The chemical problem at this site was how to cover an exposed leucine and a few very small residues while also satisfying the charged side chains around them. The surface was a mostly helical patch on the molybdopterin synthase sulfur carrier subunit from Actinomycetes, and the binder was a nanobody. All structures and outcomes here came from prediction, not measurement, and real binding may differ.

The target sequence: MSVTLRYFAAAAEAAGRPEERLDLPADTTLASLREQLAGRDLEMARIVPICSFLVNSVSTPADSLTPLTDGDAVDVLPPFAGG

The starting nanobody: QVQLQESGGGLVQAGGSLRLSCAASGNTDLITYTGWYRQAPGKEREFVAGIFGGATNYADSVKGRFTISRDNAKNTVYLQMNSLKPEDTAVYYCAALLRGDPDDYWGQGTQVTVSS

The two are predicted to dock like this:
């Protein structure tokens, strides 16, 4: 399946881009996607575990085991650093 | 805090194999990410492979040839390197992040030299 990742603020800096499209196994969940993103490198491993996630604009628990669907949009939102 | 110790480097002919080990000690239950990086002389350190939970990631240049794995009972992460090329010659470092700790943790590095 194909999903679109949108990264915000520090997550975009860590990912090196504001968005990307990924081809994923059909049984991928938000929880498994989160681990995949965190495992990319040190910067992603630092930021991804503290991010909030929206799936199709709906706040979704980072440990959700519900499979993602082809065409889903996943927003990766780091903690808001006041200011 | 953790301490990381790499081992398994050496001299090998092109086409050969090596397995690197990254043994961790200290607060090892807090490790969230372990990764392998390498640095050739005069070049920047580059990502090779990483593991976070059940997920693994590889640099494009090593996909299909290198495999990262973890033995939790031994607190050790491995890098199996097959079909080695002269381009793989570098010092290989392991790195880790700990839950709740902003610092990066690095080993001392192990030299891998692949002769043609």
């Amino acid at each position: 399946m194909s999903v679109t990742l949108r990264y915000f603020a520090a997550a975009a800096e860590a990912a090196g881009r504001p968005e990307e499209r990924l081809d994923l196994p059909a049984d991928t969940t938000l929880a498994s996607l989160r681990e995949q993103l965190a495992g990319r490198d040190l910067e992603m491993a630092r930021i991804v575990p503290i991010c909030s996630f929206l799936v199709n604009s709906v706040s979704t628990p980072a440990d959700s085991l519900t499979p993602l669907t082809d065409g889903d949009a996943v927003d990766v939102l780091p903690p808001f650093a006041g200011g | 805090q953790v301490q990381l110790q790499e081992s398994g480097g050496g001299l090998v002919q092109a086409g050969g194999s090596l397995r690197l080990s990254c043994a961790a000690s200290g607060n090892t239950d807090l490790i969230t990410y372990t990764g392998w990086y390498r640095q050739a002389p005069g070049k920047e350190r580059e990502f090779v492979a990483g593991i976070f939970g059940g997920a693994t990631n590889y640099a494009d240049s090593v996909k299909g040839r290198f495999t990262i794995s973890r033995d939790n009972a031994k607190n050790t992460v491995y890098l199996q390197m097959n079909s080695l090329k002269p381009e793989d010659t570098a010092v290989y470092y392991c790195a880790a992040l700990l839950r709740g700790d902003p610092d990066d943790y690095w080993g001392q590095g192990t030299q891998v030299t692949v002769s043609s």

Numbering ran sequentially along each chain, without an antibody scheme. The site comprised target residues E35, Q36, A38, G39, R40, D41, L42, A45, R46 and P49. The binder surrounded L42 with Y33, Y37, A95, L97 and W106, set CDR2 against the E35 end, and paired D104 with R46. Each candidate was made from the best design so far, the template, and compared with it.

## Candidate 1

I51L and A55K changed CDR2, where I51 had grazed target G39 and A55 had rested against E35 and Q36. Predicted binding was far weaker, and the model could not place the binder reliably. A lysine near E35 might seem attractive, but its length or the altered branching at 51 may have disturbed the loop.

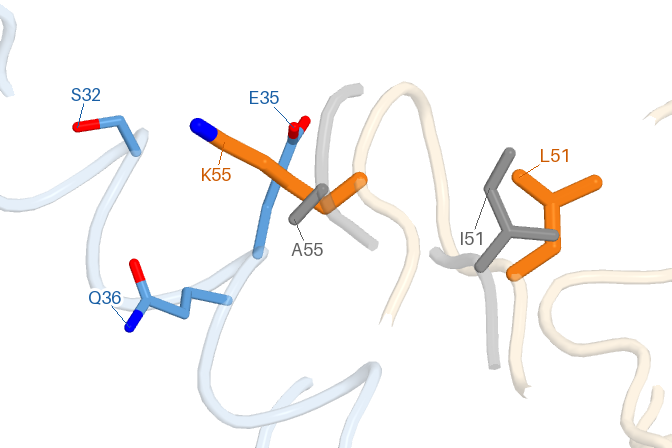
A55K and I51L near target S32, E35 and Q36, with old side chains in gray, new ones in orange and target residues in blue. These views use one predicted model apiece and draw its polar contacts as dashes; the text counts only contacts that most of the models share.

## Candidate 2

Y33F removed a hydroxyl from the CDR1 ring lying against target G39, D41, L42 and A45, while P102G replaced a CDR3 proline that brushed R46. This pair came out ahead in the prediction and became the template. F33 kept the same neighbors, and G102 made a backbone hydrogen bond to R46. Glycine's flexibility may have allowed that bond, though either mutation could have supplied the gain.

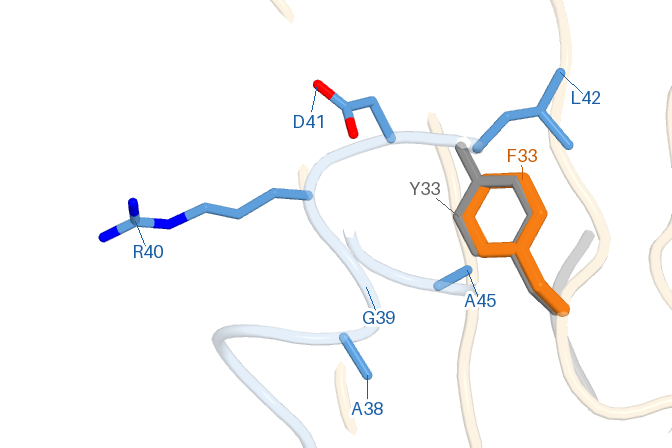
Y33F beside target G39, D41, L42 and A45.

## Candidate 3

F33L and F52Y altered the ring beside target L42 and the CDR2 ring touching E35, A38 and P49. The candidate ranked far worse, with no dependable binding geometry. Leucine may have covered too little surface, or the added hydroxyl may have been poorly accommodated.

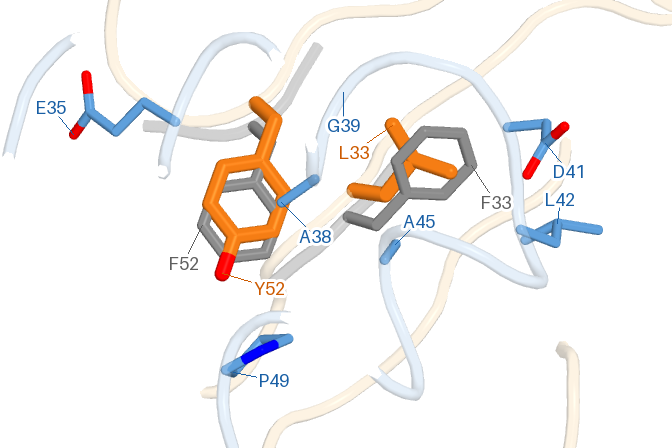
F52Y and F33L near target E35, A38, L42 and P49.

## Candidate 4

F33Y restored the tyrosine over target G39, D41, L42 and A45, and G50S enlarged a CDR2 glycine just reaching G39. The result was a poorer predicted binder. S50 hydrogen-bonded to the G39 backbone, but binder F47 lost R40 and D41, and binder N57 lost its bond to the Q36 backbone. The new bond apparently did not repay those losses.

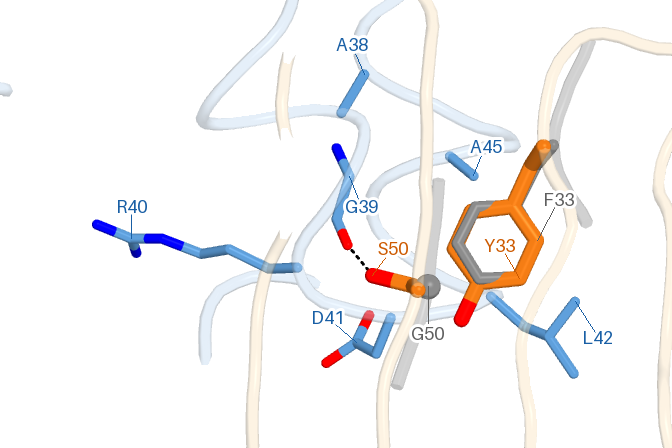
F33Y and G50S near target G39, R40, D41 and L42.

## Candidate 5

N57T shortened a CDR2 residue that hydrogen-bonded to target Q36 and G39, and D104Q neutralized the salt-bridge partner of R46. Together they were expected to hurt badly. No convincing complex emerged, plausibly because polar anchors at both ends of the site were changed at once.

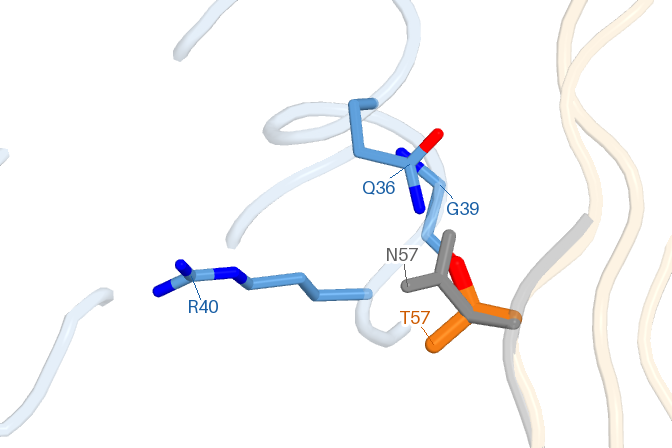
N57T laid onto the earlier design's pose, near target Q36, G39 and R40.

## Candidate 6

F52M replaced the ring against target E35, A38 and P49, and L97T shortened the CDR3 leucine touching L42, A45 and R46. The prediction put this candidate far behind and left its placement uncertain. A flexible chain and a small polar residue probably offered less nonpolar cover.

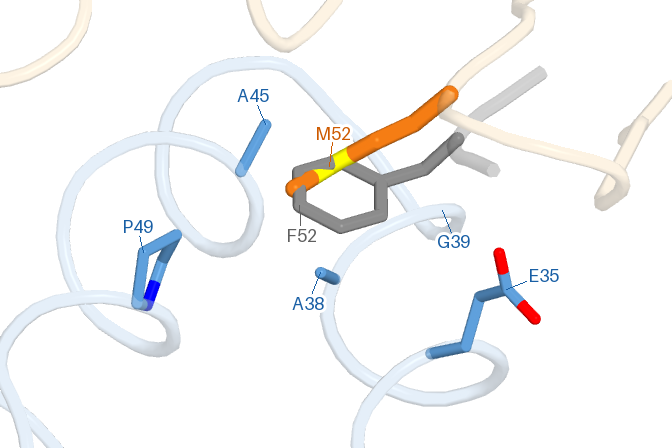
F52M near target E35, A38, A45 and P49.

## Candidate 7

F33S removed the ring beside target L42 and A45, while G102D added an acid where the backbone bonded to R46. Predicted binding became much weaker, without a trustworthy arrangement of the chains. Any attraction to R46 may have been outweighed by lost packing or lost glycine flexibility.

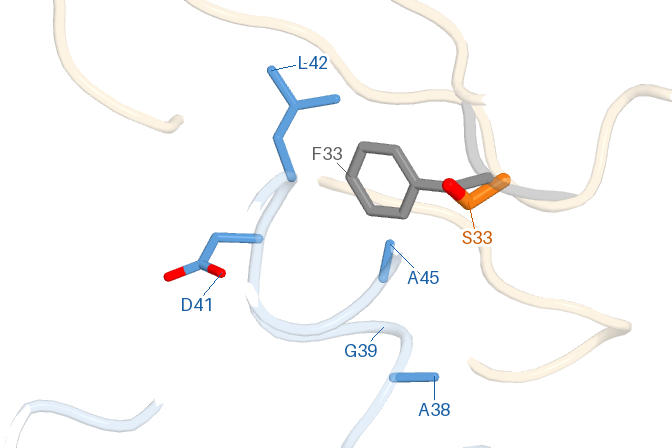
F33S laid onto the earlier design's pose, near target G39, D41, L42 and A45.

## Candidate 8

F33A and F52I made both aromatic positions aliphatic, the first facing target L42 and the second A38 and P49. This was a much poorer predicted binder, which the model could not seat with confidence. Hydrophobic character alone seemed insufficient without the breadth of the rings.

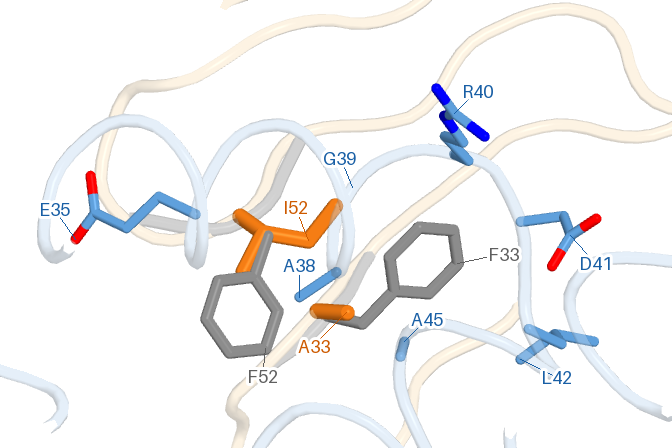
F52I and F33A laid onto the earlier design's pose, near target E35, A38, L42 and A45.

## Candidate 9

F33L and A95G, in CDR1 and CDR3, trimmed side chains that both touched target L42. The pair ranked far worse and gave no reliable complex. Both mutations removed carbon from around that leucine, probably loosening its enclosure.

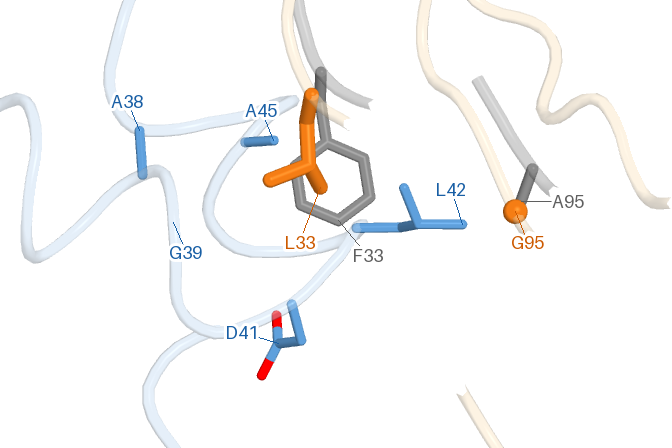
F33L and A95G near target G39, L42 and A45.

## Candidate 10

G54S added a hydroxyl where the CDR2 backbone bonded to target E35, and A55G removed the methyl against E35 and Q36. Predicted binding was stronger, and both mutations entered the template. S54 kept the backbone bond and added a side-chain bond to E35, while G55 made only light contact. Binder N57 traded its bonds to the Q36 and G39 backbones for one to the R40 backbone. Serine suits a carboxylate, and the neighboring glycine may have helped the loop adjust.

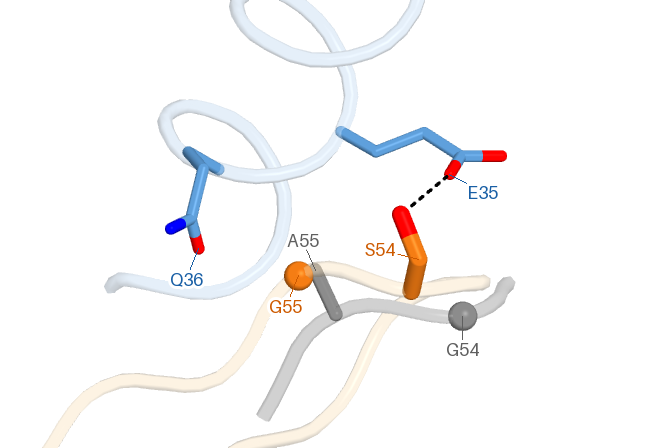
A55G and G54S beside target E35 and Q36.

## Candidate 11

G50N and T56L changed CDR2 residues that skimmed target G39 and, for T56, Q36. The candidate fell far behind in the prediction, with its docking unresolved. Given the earlier G50S result, position 50 may have had little room, although neither mutation was tested alone.

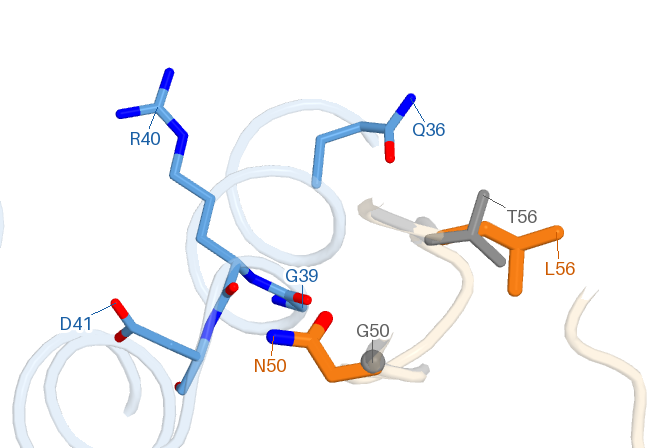
G50N and T56L laid onto the earlier design's pose, near target Q36, G39, R40 and D41.

## Candidate 12

G53H and G55K put large side chains on CDR2 glycines lightly touching target E35, with G55 also near Q36 and G39. They were expected to hurt greatly, and no settled orientation was found. The turn may have needed glycine's small size or backbone freedom.

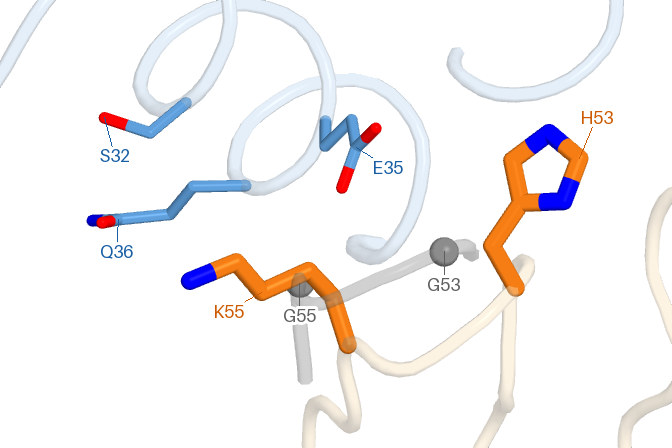
G55K and G53H near target S32, E35 and Q36.

## Candidate 13

G53K and G55L revisited the same glycines at the edge of target E35. Again the ranking was far worse. K53 formed a salt bridge with E35 and L55 leaned against it, but binder F52 lost E35 and P49, shifting toward G39, which F33 no longer covered. The added bulk seemed to buy a charge pair at the expense of aromatic packing.

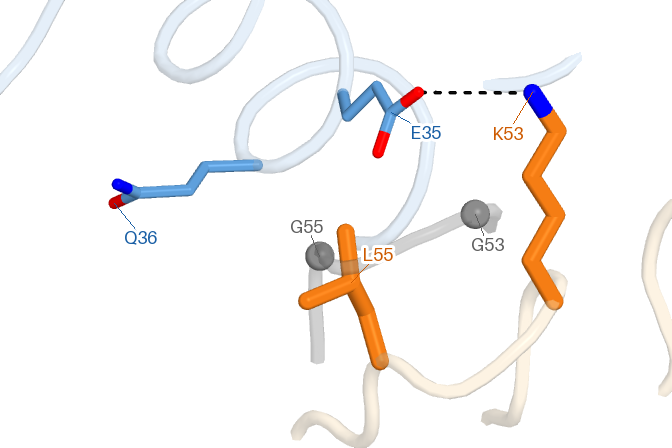
G55L and G53K beside target E35 and Q36.

## Candidate 14

D29A changed a CDR1 residue without steady target contact, and T56Y enlarged one that grazed target Q36 and G39. This was a better predicted binder, and it became the template. A29 still had no steady partner and Y56 only brushed G39, though binder F52 gained contact with A45. The mutated residues' own contacts did not explain the gain.

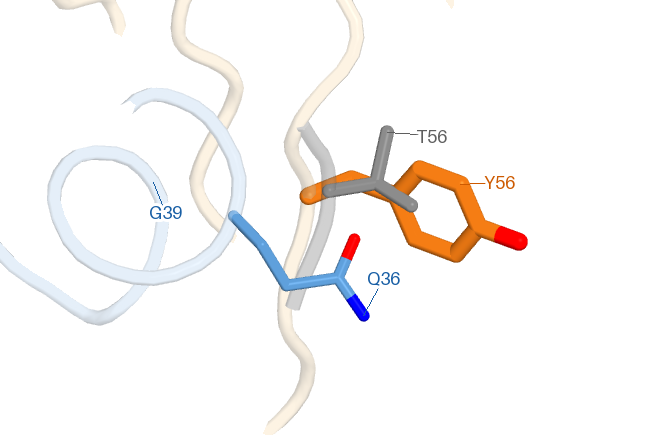
T56Y near target Q36 and G39.

## Candidate 15

F33Y returned the hydroxyl to the ring beside target L42, and F52V shrank the ring spanning E35, A38, A45 and P49. Predicted binding was far weaker, with no credible placement. Tyrosine at 33 had allowed a complex before, so suspicion fell mainly on valine's short reach.

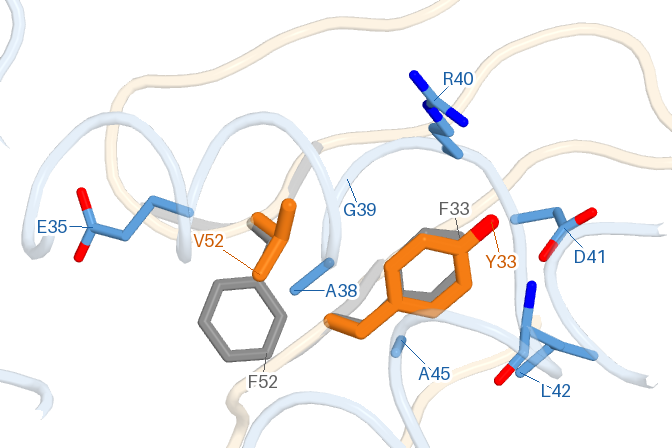
F33Y and F52V laid onto the earlier design's pose, near target E35, A38, L42 and A45.

## Candidate 16

G55S and G102T replaced the glycine skimming target E35, Q36 and G39 and the one bonded to R46. The candidate came out far behind in the prediction. S55 touched E35, but T102 lacked the backbone bond to R46. Binder N57 lost its bond to R40, and binder D104 approached the similarly charged target E43. Reshaped loops probably cost these polar contacts and introduced repulsion.

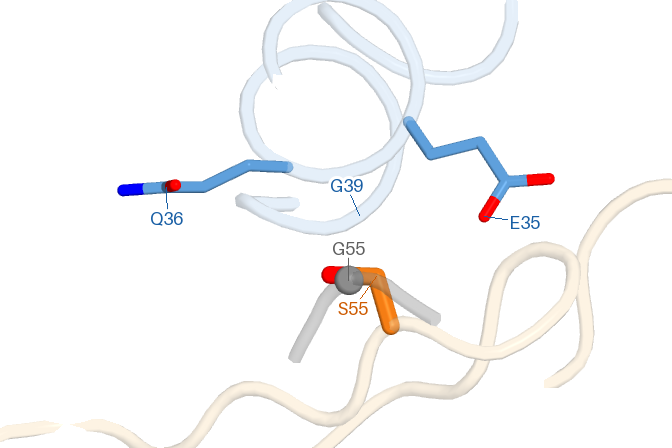
G55S near target E35, Q36 and G39.

## What the target wanted

Candidate 14 was the best overall, carrying D29A, Y33F, G54S, A55G, T56Y and P102G. It ranked far better than the starting design, although confidence in its predicted interface was moderate.

Its sequence: QVQLQESGGGLVQAGGSLRLSCAASGNTALITFTGWYRQAPGKEREFVAGIFGSGYNYADSVKGRFTISRDNAKNTVYLQMNSLKPEDTAVYYCAALLRGDGDDYWGQGTQVTVSS

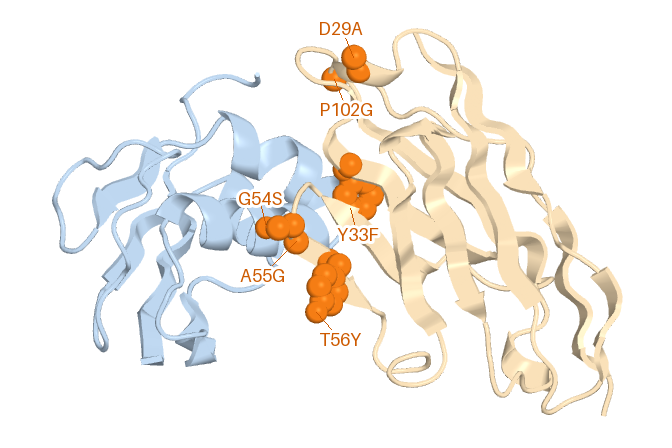
The whole final complex, with the target in pale blue, the binder in pale orange and side chains differing from the start as orange spheres.

Mutations always came in pairs, so single-position preferences remained inferences. The predictions favored a nonpolar enclosure for target L42, built from binder F33, Y37, A95, L97 and W106, with Y37 also bonding to its backbone. Binder F52 supplied a broad ring over A38, A45 and P49, and F47 covered R40 and D41.

Around that core, they favored a small hydrogen-bond donor at binder 54 for target E35, asparagine at 57 for the R40 backbone, and an acid at 104 with glycine at 102 for R46. They disfavored losing the rings at 33 or 52, thinning the cover on L42, and adding side chains at 50, 53, 55 or 102, even when a new hydrogen bond or salt bridge appeared.